# Side-chain chemistry at a nanobody interface with a UPF0102 protein

A surface that mixes charged and nonpolar groups poses a chemical problem: a binder must cover the nonpolar ones without stranding the charges away from water. The site considered here, on the bacterial UPF0102 protein E6J66_14505, presents this mixture across a helix, a loop and a strand.

Target sequence: MCSSPAVSTRMRFGALGEEAAADLLRSGGYRIVARNHRCPRGEIDLIAEKGELLVFVEVRTRATGAFGGPEETVNQRKQRRVIAAARDYLAQRRGPAKAARFDVIAVVDGPQGPALTHFENAFDAGP

Starting nanobody (VHH) sequence: QLQLQESGPGLVKPSETLSLTCTVSGGSVSTSGYFNGWIRQPPGKGLEWIGHILSSGKTFYEPSLENRVTISVDTSKNQFSLKLSSVTAADTAVYYCARRDVTSDSIHRGQGTLVTVSS

This is the structural model for those sequences.
Amino acid sequence: MCSSPAVSTRMRFGALGEEAAADLLRSGGYRIVARNHRCPRGEIDLIAEKGELLVFVEVRTRATGAFGGPEETVNQRKQRRVIAAARDYLAQRRGPAKAARFDVIAVVDGPQGPALTHFENAFDAGP
Amino acid sequence: QLQLQESGPGLVKPSETLSLTCTVSGGSVSTSGYFNGWIRQPPGKGLEWIGHILSSGKTFYEPSLENRVTISVDTSKNQFSLKLSSVTAADTAVYYCARRDVTSDSIHRGQGTLVTVSS
């Protein structure tokens, strides 16, 4: 819950990056419907909805790679984990079916705080 | 037009708390997607980031200052504030309130206010 002096800079920035990502989604008209959804086969950082669209969002921090290059692409193993968690969420969700989208929000630490980039439709679940 | 205006005492004694307020006009401190916060420039040095606060109330502080800094929001007055405790002469600087779209590296900032830490 509260930040503690023992939390490392990387972990603190990672948690703040997720909150900034949620805030960015809200500014785009999304409503956050779940956070840190986990199942045995995977996890998702944020789940948001806007109209008939349900978006599964992976938040990546500076520690995981550079922005704007191939490293911004979620590798296939990670994609499978996010997709599995999304299917788990959908199996539990009540209400009409919605279109699904998988997004990445990249967070880079900068000299004046973090900067975020939202990559819509970053990968596909497939059939 | 968005404007940010700093206010607060320009002189603070060593060991006391530096306290500043930023009044926002032409925009809301409650708008999602913005960092609202503080930067400073010590004499003869570059800009130093202090921290930011999101509309949710979550704060993000420079690690070296974290144990002395508090940033908060007063939505009823459309203001956000800085408290920096246990100040020393090293905290003498021009303090700017700042607002930045979380996706941009461009900052809107106020005119700045000099705070001198001196006996």

All structures and effects on binding are computed rather than measured. Each candidate is made from, and compared with, the best design so far, called the template. Numbering is sequential along each chain, not by an antibody scheme, and residues belong to the binder unless assigned to the target.

## CDR2 and the target helix

The first candidate changes Leu54 to Asn in CDR2, where the leucine rests against target Glu19, Ala20 and Asp23. Predicted affinity drops sharply. No reliable pose emerges, but since the two side chains are similar in size, the loss of nonpolar surface is the likely cause.

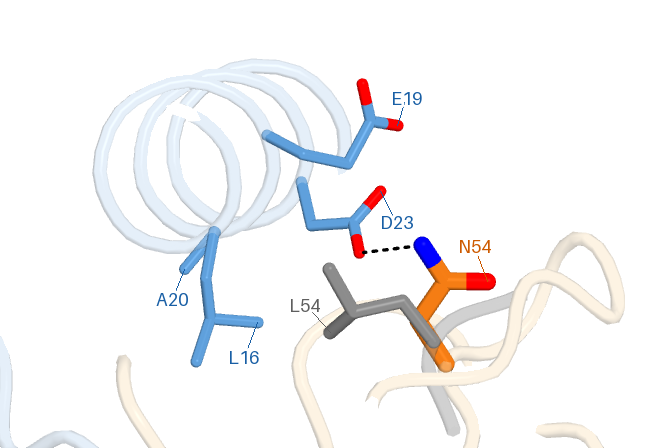
Leu54 to Asn beside target Leu16, Glu19, Ala20 and Asp23, with the old side chain gray, the new one orange and target residues blue. Here and below, any dashes link polar atoms that lie close in one sampled model; only those that persist from model to model count as bonds in the text.

Neighboring Ser55 forms a hydrogen bond with target Asp23. On changing Ser55 to Asn, the predicted effect is a looser hold. The binder cannot be placed with confidence; the longer amide may fit poorly where a small hydroxyl sits comfortably.

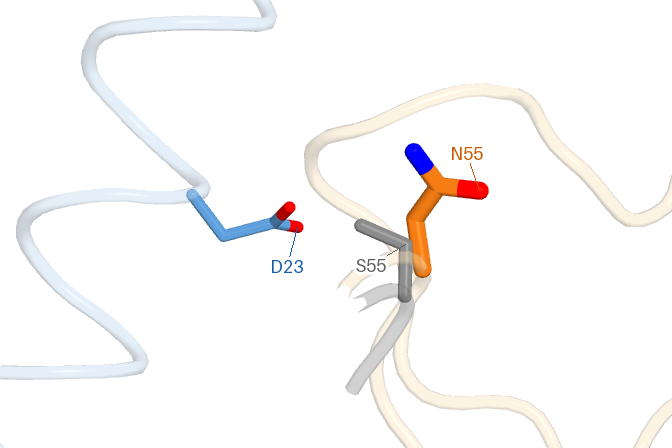
Ser55 to Asn, shown with target Asp23.

Thr59 to Ala shortens a CDR2 residue that only grazes target Leu16. The substitution leaves a stronger predicted binder, which becomes the template. Ala59 has no steady target contact, but Phe60 now meets target Glu19, so the benefit may come indirectly from how the neighboring ring settles.

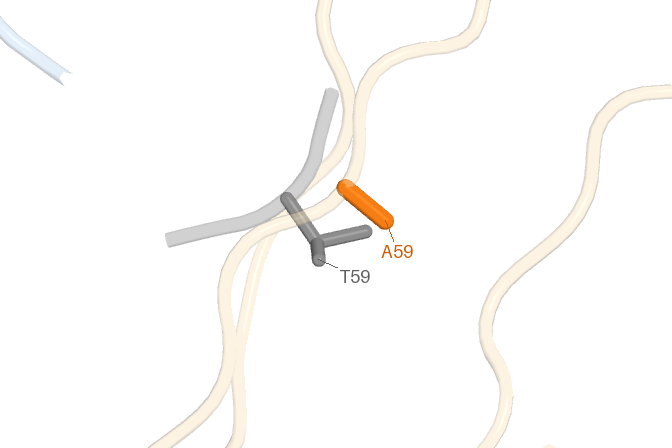
Thr59 to Ala, with no target residue near enough to be drawn.

Leu54 to Asp replaces the leucine that, in this template, lies against target Glu19 and Asp23. In this variant the modelled hold is far weaker. The pose is uncertain, but the substitution again removes nonpolar surface, and a carboxylate between two acidic residues probably adds repulsion.

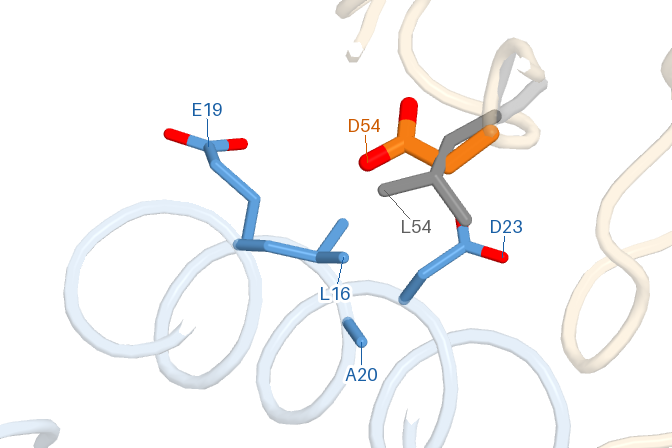
Leu54 to Asp, laid onto the template's pose, with target Leu16, Glu19, Ala20 and Asp23.

## The three CDRs along the helical face

In CDR3, Thr103 to Leu enlarges a side chain that touches target Leu24. Against the template, the candidate is predicted to be a much poorer binder. It has no dependable pose. Although two leucines are chemically compatible, there may be room here only for a compact residue.

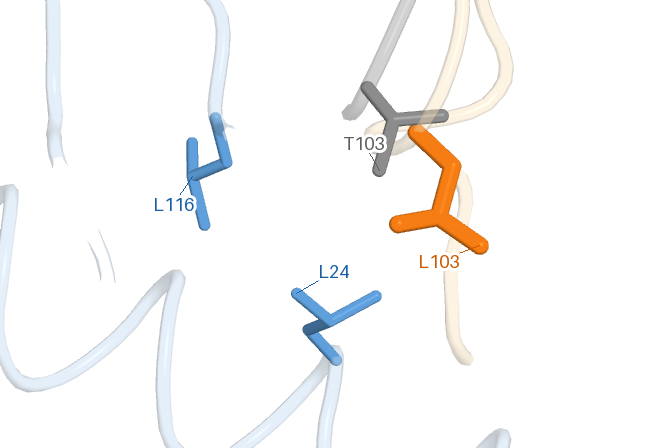
Thr103 to Leu, shown with target Leu24 and Leu116.

Phe35 to Asp exchanges a CDR1 ring that spans target Ala20 in the helix and target Pro114 in the loop. Computed affinity falls steeply. No convincing complex forms in the model, plausibly because these nonpolar partners cannot compensate a carboxylate for the water it must shed.

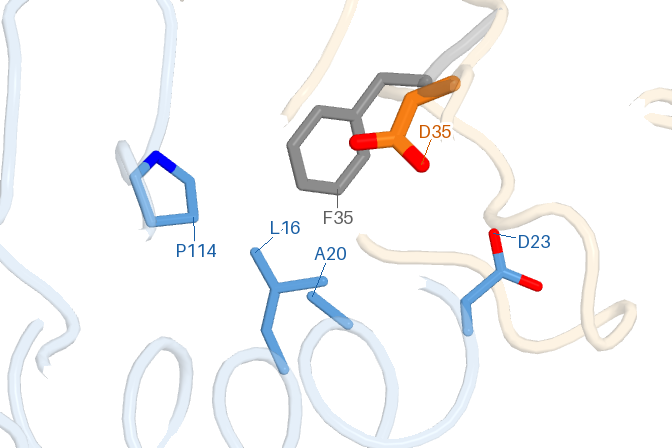
Phe35 to Asp, overlaid on the template's pose, with target Leu16, Ala20, Asp23 and Pro114.

Ser55 to Asn recurs on the Ala59 template, where the serine still hydrogen-bonds to target Asp23. The expected effect is again a looser hold. Asn55 only brushes that aspartate, which gains a hydrogen bond from Ser32. The amide appears to suit this position less well than serine does.

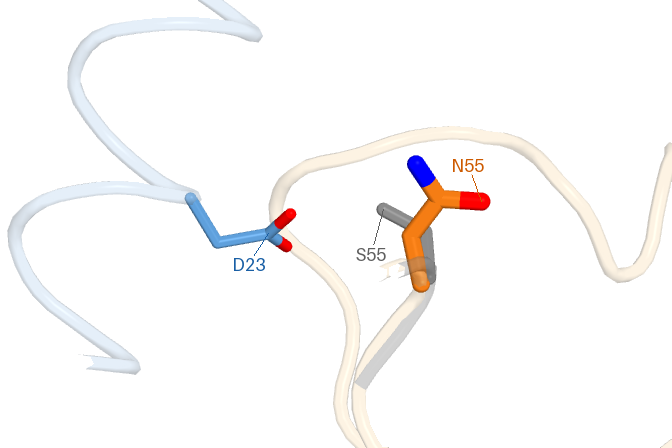
Ser55 to Asn, drawn beside target Asp23.

Phe60 to Tyr adds a hydroxyl to the CDR2 ring that covers target Ala15, Leu16 and Glu19. This leaves a far weaker binder in the prediction. With no trustworthy pose, the cause is conjectural: the hydroxyl may crowd the helix or be buried without a partner.

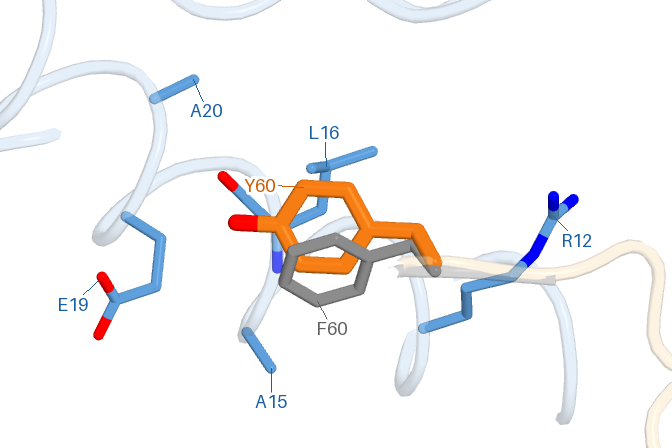
Phe60 to Tyr, laid onto the template's pose, with target Arg12, Ala15, Leu16, Glu19 and Ala20.

In CDR1, Ser32 to His alters a residue lying against target Asp23, Arg26 and Ser27. The variant's predicted hold is stronger, and His32 is carried forward. The histidine keeps those contacts and adds a hydrogen bond to target Asp23. Its flat ring probably covers the helix more fully, although this candidate cannot separate shape from hydrogen bonding.

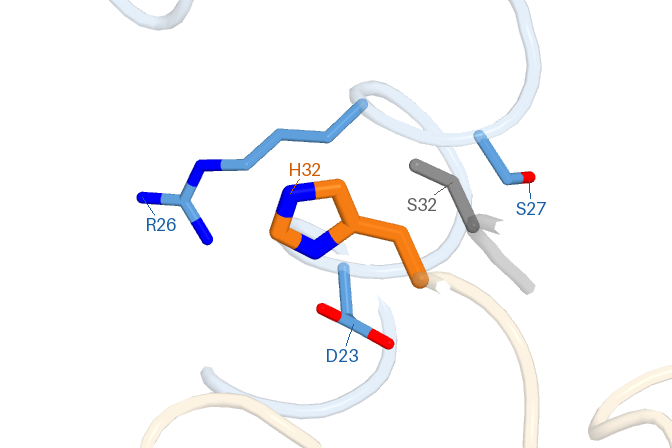
Ser32 to His, shown with target Asp23, Arg26 and Ser27.

## CDR3 and the target loop and strand

Arg100 to Asn shortens a CDR3 side chain that hydrogen-bonds to the backbone of target Gln112 and Pro114. Relative to the template, a much poorer binder is predicted. Asn100 makes no lasting contact, and Ser55 loses its bond to target Asp23. Added packing by Phe35, Trp49 and Phe60 does not compensate, suggesting that arginine's reach and hydrogen-bond donors secure the target loop.

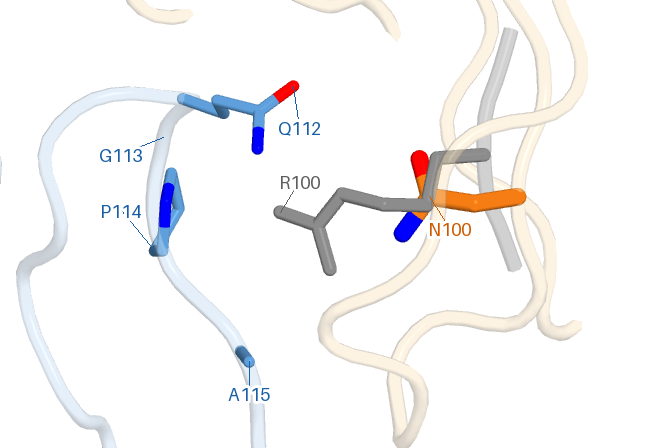
Arg100 to Asn, shown with target Gln112, Gly113, Pro114 and Ala115.

Thr103 to Pro places a cyclic residue at the contact with target Leu24. Predicted affinity is essentially flat, and the template keeps threonine. Proline preserves the contact, consistent with a preference for compact residues. Val102 loses its packing with target Leu24 and its backbone bond to target Leu116, while Phe35 shifts from target Pro114 to target Leu116. Gains elsewhere, including a hydrogen bond from Ser56 to target Glu19, may offset the losses.

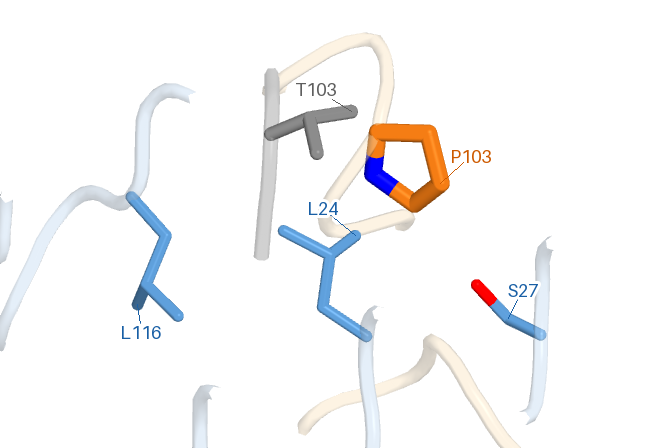
Thr103 to Pro, shown with target Leu24, Ser27 and Leu116.

## The rim of the interface

Lys58 to Thr removes a positive charge from a CDR2 position that leans on target Glu19. The computed effect is a tighter hold, and this candidate becomes the template. Thr58 retains the contact, Phe60 gains one with target Pro114, and Ser55 loses its bond to target Asp23. The lysine shows no salt bridge to the glutamate, so a shorter, less flexible residue may provide the packing at lower cost.

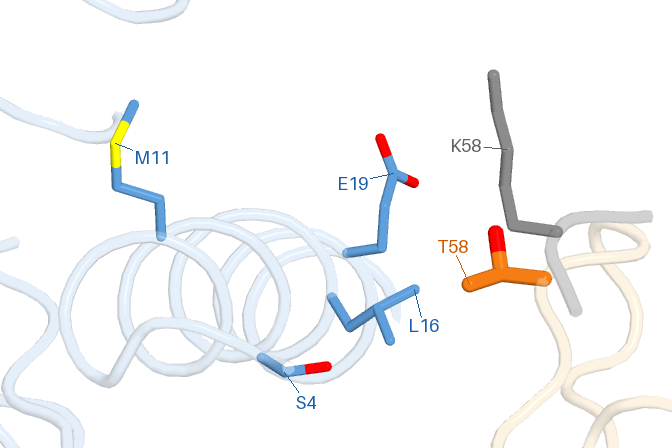
Lys58 to Thr, shown with target Ser4, Met11, Leu16 and Glu19.

His32 to Ile replaces the ring that bonds to target Asp23 and also covers target Arg26 and Ser27. The substitution is expected to leave a far weaker binder. No pose is well defined; isoleucine branches close to the backbone and may not fit where a flat ring or a small serine does.

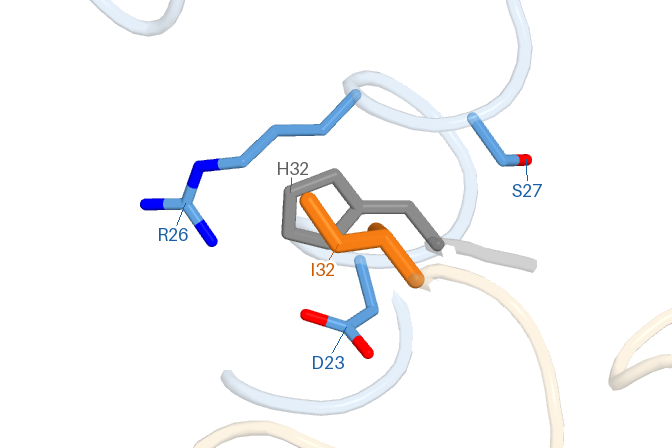
His32 to Ile, shown with target Asp23, Arg26 and Ser27.

Ser106 to Ile changes a CDR3 residue with no persistent target contact. In this variant the predicted hold is about the same, and serine stays. The isoleucine also fails to engage the target, which probably explains the indifference.

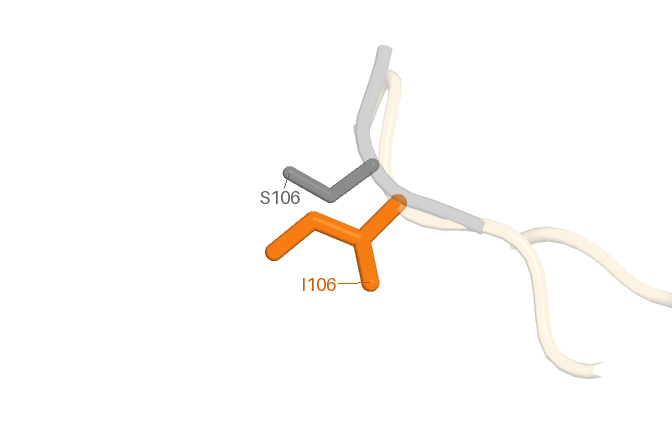
Ser106 to Ile, with no target residue within drawing distance.

Gly33 to Asn adds a side chain where the CDR1 backbone hydrogen-bonds to target Asp23. Compared with the template, the candidate is predicted to bind much more poorly. Its placement is unresolved. Glycine may permit a close approach or a backbone conformation that asparagine hinders.

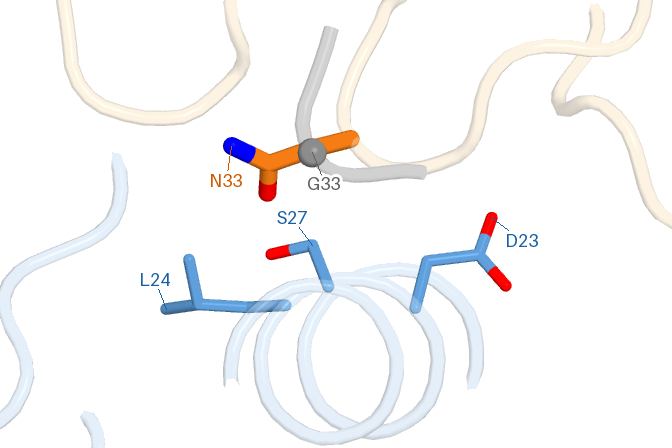
Gly33 to Asn, shown with target Asp23, Leu24 and Ser27.

## CDR1 and CDR3 between helix and strand

The next candidate combines Asn36 to Trp, Val102 to Met and Asp105 to Asn. Of the original residues, only Val102 steadily engages the target, touching its Leu24 and pairing backbone to backbone with its Leu116. Predicted affinity rises, and all three substitutions enter the template.

Met102 keeps both interactions and extends its packing to target Ala20, Asp23 and Leu116. Trp36 has no steady contact, and Asn105 merely skims target Ala115. Phe35 gains contact with target Leu116, while Leu54 parts from target Ala20 and Ile107 from target Gln112. Flexible methionine may fill space between helix and strand, but no variant isolates its contribution.

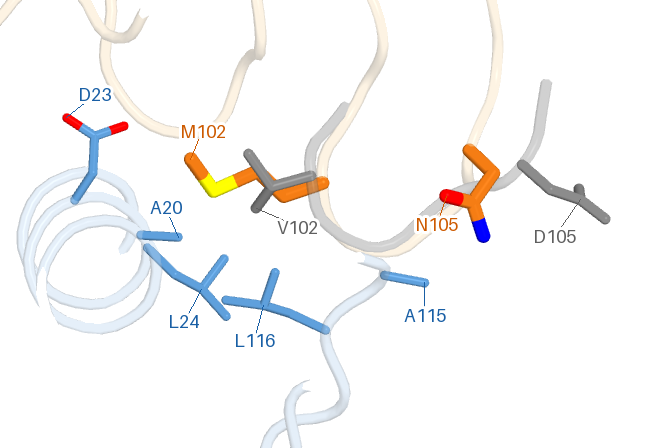
Val102 to Met and Asp105 to Asn, shown with target Ala20, Asp23, Leu24, Ala115 and Leu116.

His32 to Phe puts a nonpolar ring in place of the one hydrogen-bonded to target Asp23. The modelled hold is neither appreciably tighter nor looser, and histidine remains. Phe32 lacks the bond but still lies against target Asp23, Arg26 and Ser27, suggesting that ring shape matters more here than polarity.

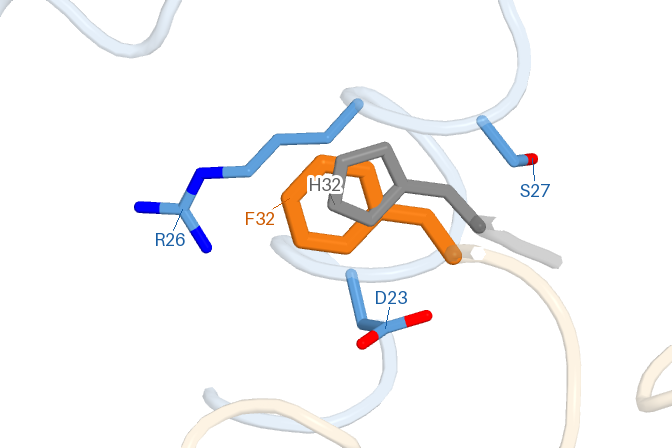
His32 to Phe, shown with target Asp23, Arg26 and Ser27.

Another candidate joins His32 to Glu, Phe35 to Tyr and Tyr61 to Arg. In the template, His32 bonds to target Asp23, Phe35 contacts target Ala20, Pro114 and Leu116, and Tyr61 scarcely reaches target Arg12. Together they leave a weaker predicted binder, and none is kept.

Glu32 forms a salt bridge with target Arg26 but sits near the like charge of target Asp23. Tyr35 bonds to the backbone of target Pro114 and leaves target Leu116, which Thr103 now touches. Arg61 has no stable contact, and His52 separates from target Pro114. Repulsion or altered packing could outweigh the new polar interactions, but the individual effects cannot be separated.

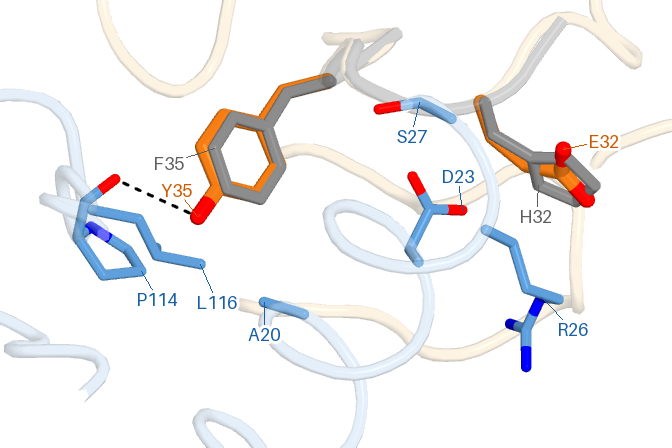
His32 to Glu and Phe35 to Tyr, shown with target Ala20, Asp23, Arg26, Ser27, Pro114 and Leu116.

## The whole interface

The best design carries Ser32 to His, Asn36 to Trp, Lys58 to Thr, Thr59 to Ala, Val102 to Met and Asp105 to Asn. It is predicted to bind far better than the starting nanobody, with a confidently modelled interface.

Final sequence: QLQLQESGPGLVKPSETLSLTCTVSGGSVSTHGYFWGWIRQPPGKGLEWIGHILSSGTAFYEPSLENRVTISVDTSKNQFSLKLSSVTAADTAVYYCARRDMTSNSIHRGQGTLVTVSS

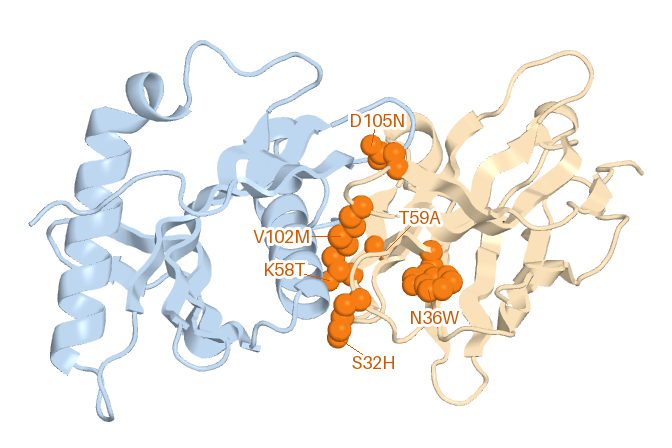
The final complex, with the target pale blue, the binder pale orange and side chains that differ from the start as orange spheres.

The predictions favor nonpolar packing along the target helix despite its charges, with leucine at binder position 54 and phenylalanine at 35 and 60. Near target Asp23, they favor a flat ring at binder position 32, glycine at 33 and serine over asparagine at 55. Compact residues suit positions 58, 59 and 103.

Arg100 is favored for reaching the backbone of the target loop. Met102 spans helix and strand, although its support comes only from a combined substitution. Framework Trp49 against the target loop and Glu66 paired with target Arg12 also take part, but neither is varied.

The predictions argue against small polar or acidic replacements for Leu54, aspartate at 35, a ring hydroxyl at 60, isoleucine at 32, added bulk at 33 or 103, and shortening Arg100.